Designing a small helical binder for ribosomal protein uL13

Bacterial uL13, a protein of the large ribosomal subunit, presents a mixed surface: hydrophobic side chains lie beside exposed loop backbone, among lysines and arginines. A binder must cover the greasy parts while accommodating the polar and charged groups around them.

Target: MTTIERQTHKLDATDQILGRLATKIATLLRGRHKSSFVYHQDCGDAVIIANAKAIKVTGKKLAQKTYYRHSGYPGNLKEITLETMLEKHPDRVITLAVRNMLPKNRLRQHWMKRLTFKNDSNG

Starting binder, 85 residues: DEDDDEYSEEERERFRRAFERLRDAIREAMERVRRRGGSEEDAELLIYLLVGIHVIRDLMEAGDYRLARRKLRRAERRFRRYLRQ

In silico complex, binder last:
């Protein structure tokens, strides 16, 4: 009798490098760390990220580089950089990084649902 | 994990050039969306790819060249599909 048990992993993003943390999260969400991993079942675990705002991004010069110039469209004059996204939406940045690390298949959306963030506004 | 992905100097340089080409192409596409407009879906895809570029760089700097190369190839395929739509 095989039973799928889901564990919950709490990871602290403080001083973690974005790409390396995203790789670890992806492994946990897929269940690839488990000896009981099987392809036809979603055996992945849940992951809760603490201190998302403290995530470290290497290549400081690249992270601060402006990707958008001022646009003639209605809206803000704000320029989008990775640094700005980390200030305003650190959970979004980590979520996108993890999605980049996961295989593109129908299970991905289920895996991503188990990624949550421990913030004041956690739903 | 990281281990012994031994790439020749030539292979590493080719990878770096491919990485830089993709990074610059994504930046150019984002600039075109800014200047000429595009769907919100286009903007979201380009931001997703941009975050992916930073992930790839982090993997390269950590010595995970095999994983970084695999993710670069995936990002290149996704961006080419965007360009063909």
């Amino acid at each position: 009798m095989t039973t799928i048990e889901r564990q919950t992993h709490k990871l602290d993003a403080t001083d973690q490098i974005l790409g390396r943390l995203a790789t670890k999260i992806a492994t946990l969400l897929r269940g690839r760390h488990k000896s009981s991993f099987v392809y036809h079942q979603d055996c992945g675990d849940a992951v809760i990220i603490a201190n998302a705002k403290a995530i470290k991004v290497t290549g400081k010069k690249l992270a601060q580089k402006t990707y958008y110039r001022h646009s003639g469209y209605p809206g803000n004059l704000k320029e989008i950089t990775l640094e700005t996204m980390l200030e305003k939406h650190p959970d979004r940045v980590i979520t996108l990084a993890v999605r980049n690390m996961l295989p593109k298949n129908r299970l991905r959306q289920h895996w991503m649902k188990r990624l949550t963030f421990k913030n004041d506004s956690n739903g | 994990d990281e281990d012994d992905d031994e790439y020749s100097e030539e292979e590493r340089e080719r990878f770096r050039r491919a990485f830089e080409r993709l990074r610059d192409a994504i930046r150019e596409a984002m600039e075109r969306v800014r200047r000429r407009g595009g769907s919100e879906e286009d903007a979201e895809l380009l931001i997703y790819l941009l975050v992916g570029i930073h992930v790839i760089r982090d993997l390269m700097e950590a010595g995970d060249y095999r994983l970084a190369r695999r993710k670069l190839r995936r990002a290149e395929r996704r961006f080419r599909r965007y360009l063909r739509q």

All structures and outcomes here come from computational prediction, and none is measured in an assay. Each step makes one or more substitutions in the reference, the best binder so far.

Step 1 makes R27D, E31Q and R78K, which together weaken predicted binding. On helix 1, D27 turns a like-charge approach to target K65 into a salt bridge, while position 31 stays out of contact. On helix 3, K78 avoids target K104, which R78 approached. These seem helpful, but other contacts rearrange, and binder E61 loses its hydrogen bond to target T58. No single cause is isolated.

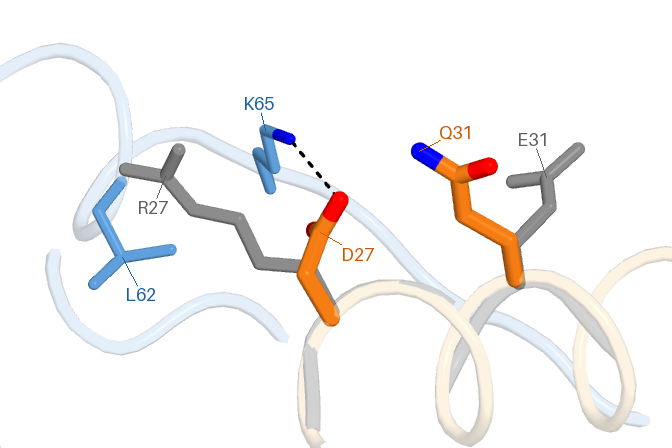
R27D and E31Q near target L62 and K65, with the old binder laid onto the new pose, old side chains gray, new ones orange and target residues blue. Each close-up shows one of several predicted models, with close polar atoms joined by dashes; a bond that most other predictions lack is treated as absent in the text.

Step 2 introduces R34D and G52L, and the modelled variant is seemingly a much weaker binder, with no reliable placement. R34 rested against target Y68, and G52 on helix 2 grazed target N100. Aspartate may be too short for the first contact, or leucine too bulky for the second.

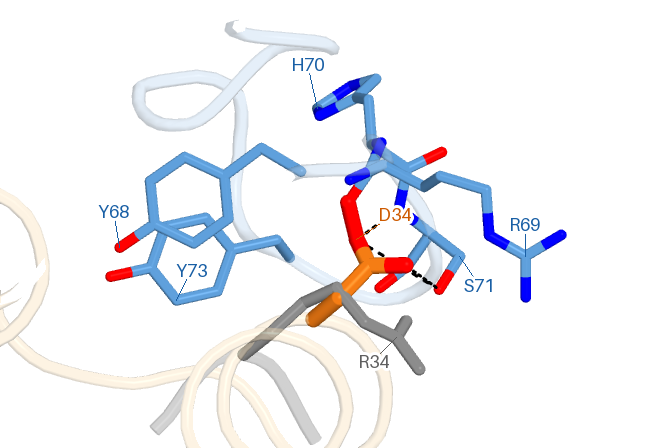
R34D beside target Y68, R69, H70, S71 and Y73.

Step 3, E61A, is computed to be unfavorable for binding, and the pose becomes uncertain. Alanine cannot accept the hydrogen bond that this helix 2 glutamate took from target T58, suggesting that a polar group is useful here.

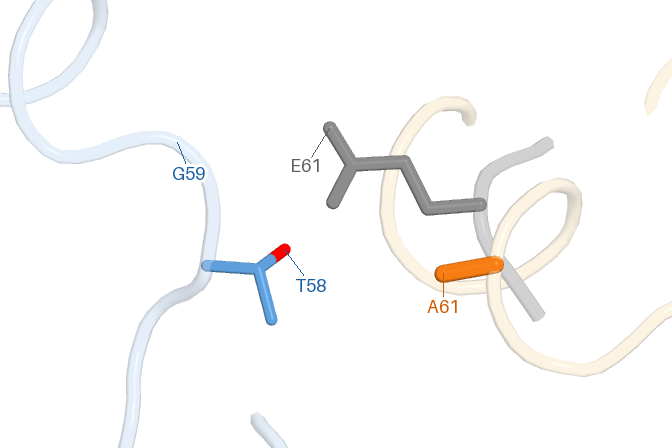
E61A beside target T58 and G59.

In step 4, L59E is predicted to make the design bind much worse, without a dependable pose. L59 only brushed target G19 and T23, so lost contact explains little. A charge may be poorly tolerated at this edge, or may disturb the binder's own packing.

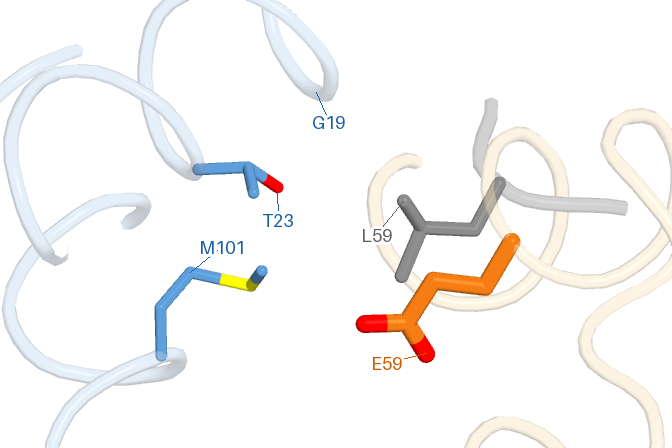
L59E near target G19, T23 and M101.

Step 5 checks M30G in silico, and it looks like a downgrade. Methionine lay against target Y67 and Y68, whereas glycine makes no lasting contact. Glycine's flexibility may also loosen helix 1.

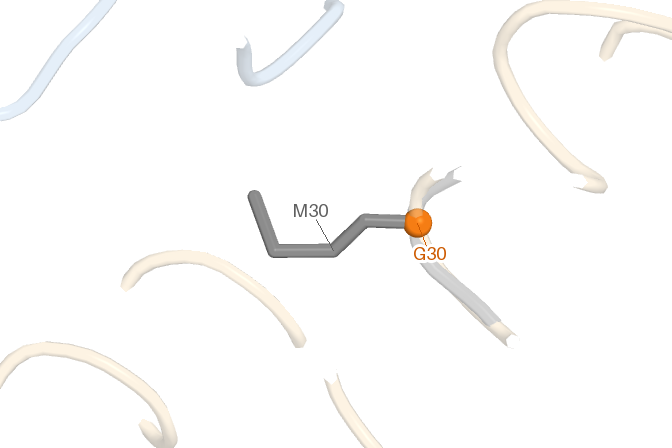
M30G, with the old binder laid onto the new pose and no target residue near enough to draw.

Step 6 pairs H54V with R74L and severely compromises predicted affinity, leaving the placement unresolved. H54 nestled against target L62, A63 and L82 and hydrogen-bonded to target Y67. R74 bonded to the backbone of target N100 and L102. Neither hydrophobic replacement can make those bonds, though their separate costs are unknown.

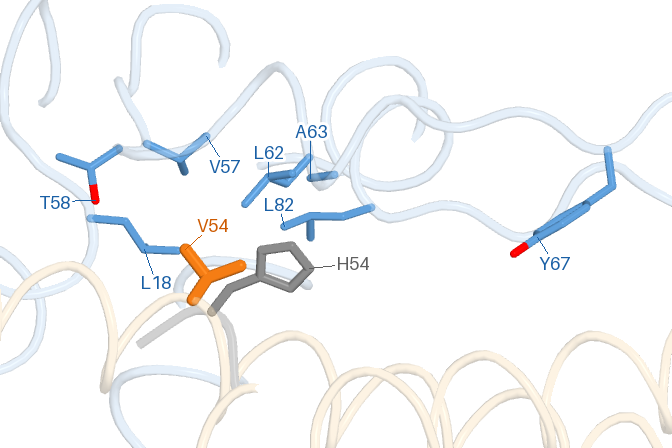
H54V among target L18, V57, T58, L62, A63, Y67 and L82.

Step 7 combines M30Y, E31R and E61D, which greatly improve predicted binding and are all carried into a new reference. The pose shifts: Y30 gives up methionine's contacts, R31 has no steady partner, and D61 merely skims target G59. Binder R27 leaves the like-charged target K65, and binder R34 and L50 leave target Y68 and Y67. The local contacts do not explain the gain, which may come from the new seating.

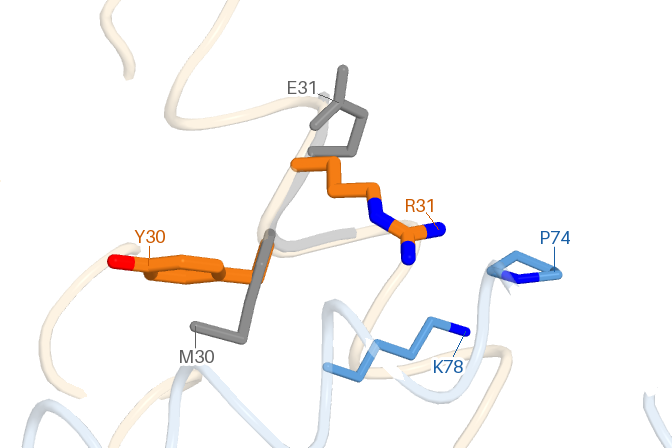
M30Y and E31R near target P74 and K78, with the old binder laid onto the new pose.

Step 8 brings R31E, L67I and R78A, and the variant is seemingly far weaker in the model, with no trustworthy pose. R31 and R78 had no steady partners, and L67 on helix 3 only grazed target M101. The contacts offer little explanation.

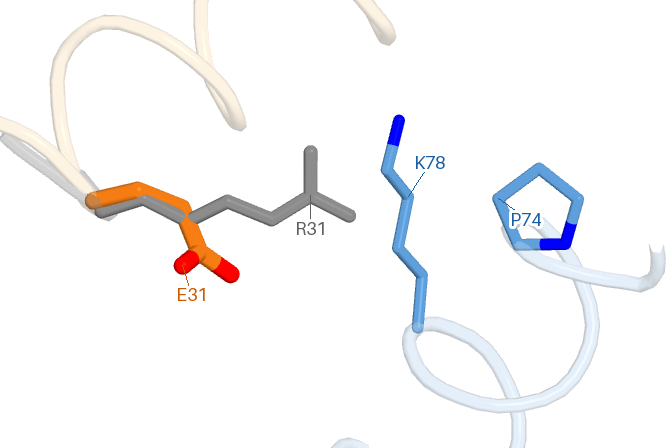
R31E near target P74 and K78, with the variant laid onto the earlier pose.

Step 9, V55L with L67M, has a strongly unfavorable computed effect, and the binder cannot be placed with confidence. V55 fitted against target G19 and A97, small residues that let helix 2 approach closely. Leucine may crowd them, although the change at the light contact between binder L67 and target M101 could contribute.

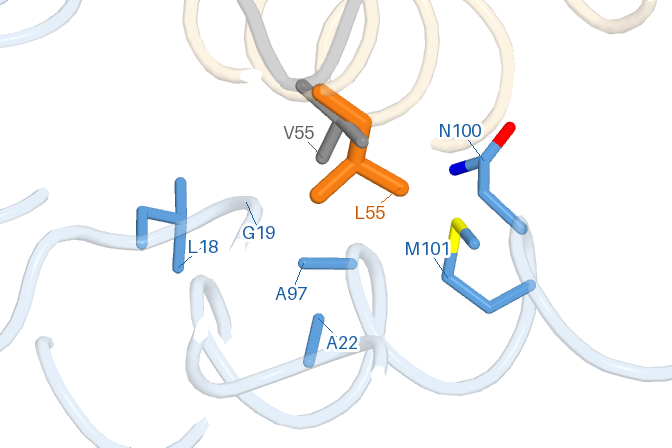
V55L among target L18, G19, A22, A97, N100 and M101, with the variant laid onto the earlier pose.

In step 10, R57N leaves the design binding about the same in the prediction, and the reference keeps R57. Arginine skimmed target G59 and K60, while asparagine hydrogen-bonds to target T58 and touches L62. Added contacts bring no clear gain here.

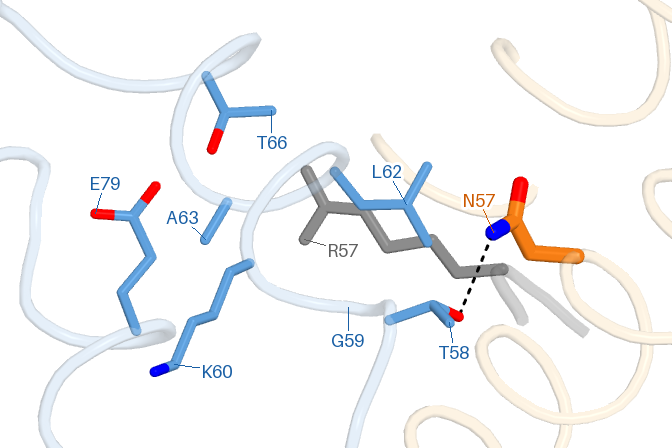
R57N near target T58, G59, K60, L62, A63, T66 and E79.

Step 11 checks Y48L, D58R and K71R in silico, and the set looks like a major downgrade, with an uncertain pose. Y48 lay along target R99 and N100, K71 touched target M101, and D58 sat against target I17 and G19, bonding to the G19 backbone. Arginine at 58 reverses the charge and adds bulk, a plausible but unisolated cause.

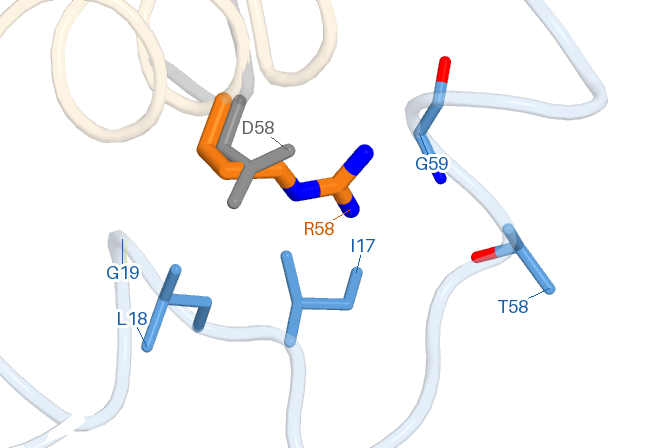
D58R among target I17, L18, G19, T58 and G59, with the variant laid onto the earlier pose.

Step 12 makes D1G and E44M, which boost predicted affinity and both enter the reference. Position 1, at the binder's tip, makes no steady contact either way. On helix 2, E44 surrenders a salt bridge with target R92, and methionine finds no lasting partner. The pose shifts again, and the contacts leave the gain unexplained.

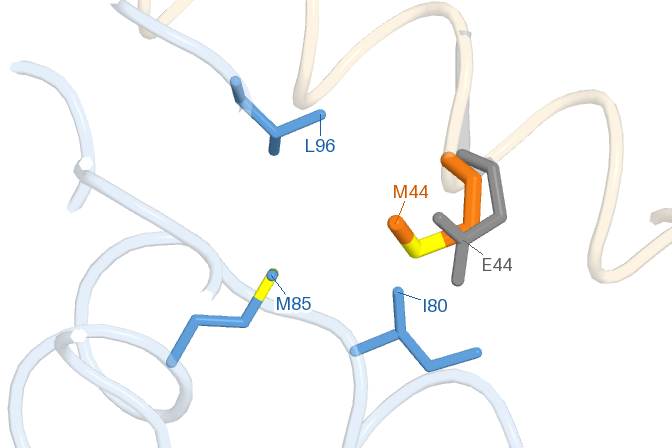
E44M near target I80, M85 and L96, with the old binder laid onto the new pose.

Step 13, E40N with Y48M, sharply weakens predicted binding. Position 40 has no steady contact before or after. Y48 covered target L96, R99 and N100, with a backbone hydrogen bond to N100, but methionine retains only R99. Losing the broad ring is the likelier cause.

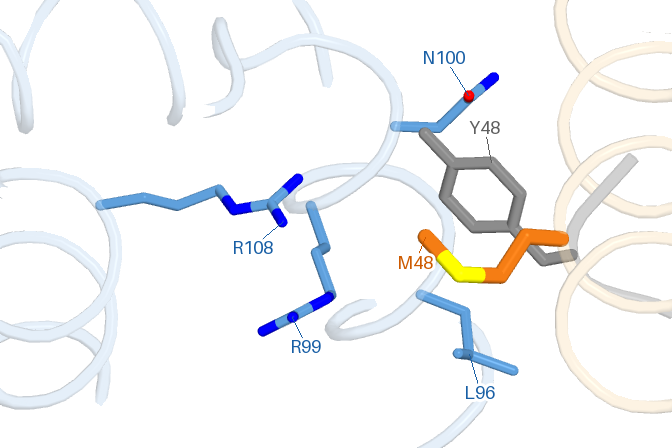
Y48M beside target L96, R99, N100 and R108.

Step 14 introduces Y30S, V51A and R57Y, giving a seemingly much weaker binder that the model cannot place reliably. Y30 and R57 only brushed target I80 and G59, whereas V51 sat against target L96 and A97. Alanine may leave a hydrophobic gap, but the three effects are not separated.

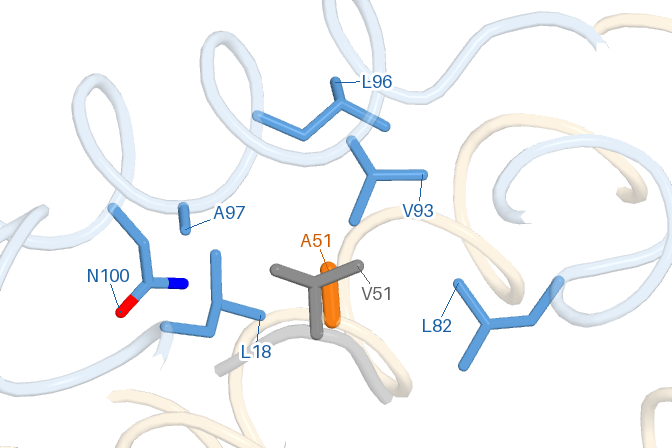
V51A among target L18, L82, V93, L96, A97 and N100.

Step 15, Y48F, is computed to be unfavorable for binding. Phenylalanine keeps the contacts with target L96, R99 and N100, including the backbone hydrogen bond, so these do not explain the loss. The tyrosine hydroxyl may suit the polar surroundings better.

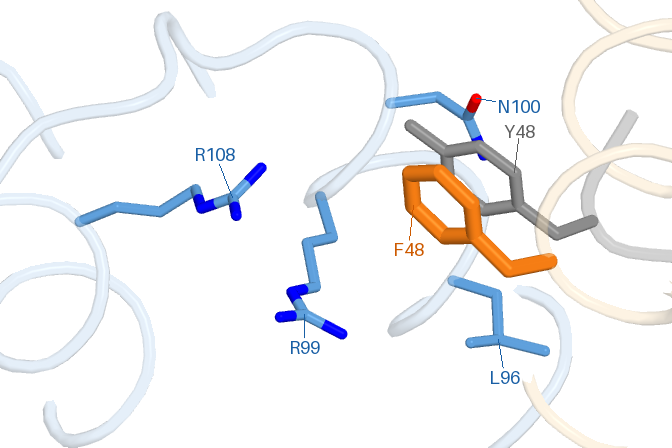
Y48F beside target L96, R99, N100 and R108.

In step 16, H54Q is predicted to make the design bind better and joins the reference. Glutamine keeps histidine's contacts with target V57 and L82 and its bond to the T58 backbone, while releasing G59 and L62. Binder D58 gains a bond to that same backbone, and binder D61 now touches and hydrogen-bonds to target T58. The flexible amide may let these neighbors settle around the loop.

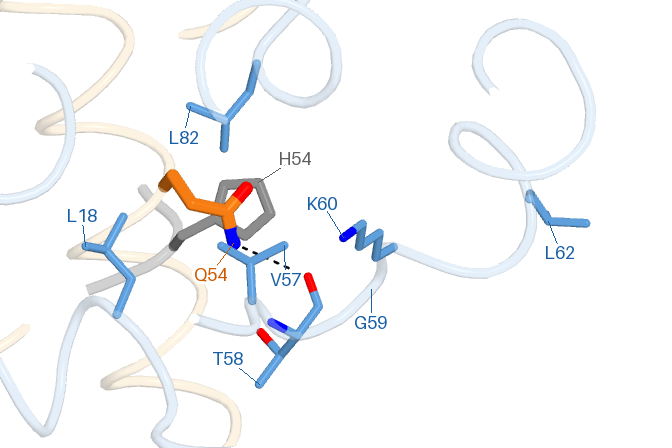
H54Q among target L18, V57, T58, G59, K60, L62 and L82.

Step 17 checks I47M and D58I in silico, and the pair looks like a steep downgrade, lacking a credible pose. I47 rested on target M85, and D58 hydrogen-bonded to target G19 and T58. Isoleucine cannot supply side-chain hydrogen bonds, which probably matters, though M47 may share the cost.

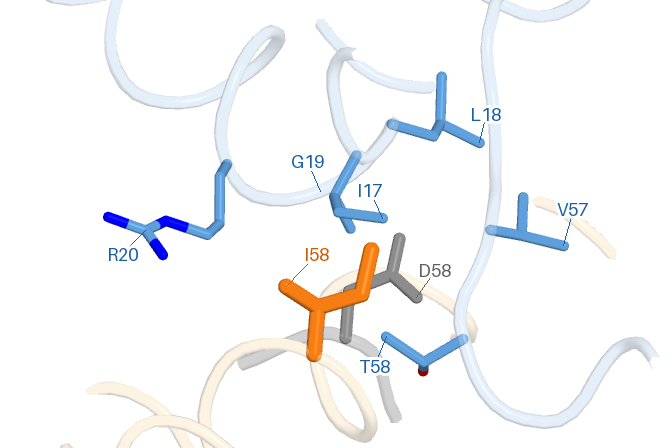
D58I among target I17, L18, G19, R20, V57 and T58, with the variant laid onto the earlier pose.

Step 18 makes Y30S and R74Y, which compromise predicted affinity. Serine loses tyrosine's light touch on target I80. Y74 loses arginine's bonds to the backbone of target N100 and L102, and any relief of repulsion from target R108 apparently does not compensate for the combined changes.

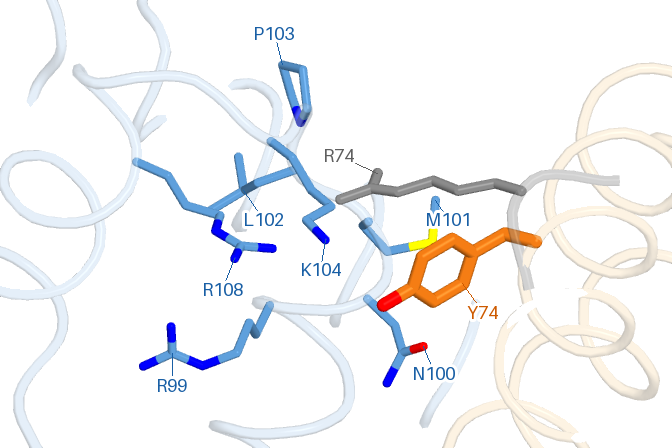
R74Y near target R99, N100, M101, L102, P103, K104 and R108.

The best design is the reference from step 16, carrying D1G, M30Y, E31R, E44M, H54Q and E61D. It is predicted to bind far better than the start, through a confidently modelled interface.

Final binder: GEDDDEYSEEERERFRRAFERLRDAIREAYRRVRRRGGSEEDAMLLIYLLVGIQVIRDLMDAGDYRLARRKLRRAERRFRRYLRQ

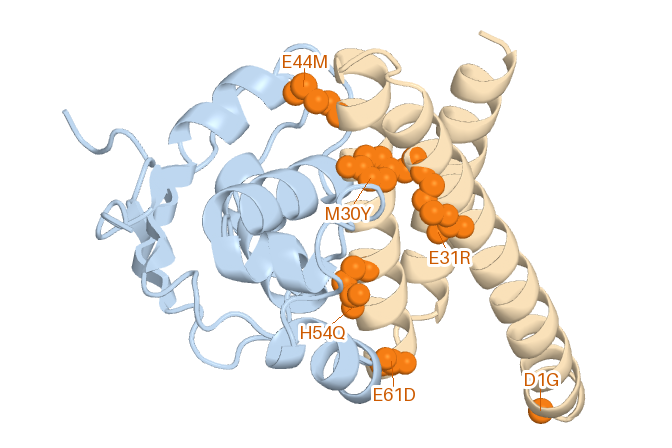
The final complex, with the target pale blue, the binder pale orange and side chains that differ from the start as orange spheres.

The predictions favor an interface carried by binder helix 2. Its hydrophobic side chains cover the target's nonpolar patch: I47 on M85, V51 on L96 and A97, and a compact V55 on G19 and A97. Binder position 48 prefers tyrosine, even over phenylalanine, along target L96, R99 and N100. The target's T58 loop suits polar partners, namely binder Q54, D58 and D61, with D58 also bonding to the target G19 backbone. At the flanks, binder R74 bonds to the backbone of target N100 and L102, binder L67 and K71 touch target M101, and binder R31 pairs with target E79.

The predictions disfavor glycine at binder position 30, glutamate at 59 and alanine at 61. On the weaker evidence of combined substitutions, they also disfavor bulk at 52 or 55, a smaller side chain at 51, and loss of hydrogen bonding at 54, 58 or 74. An added salt bridge or hydrogen bond does not by itself ensure better predicted binding, so each is best judged with the whole pose.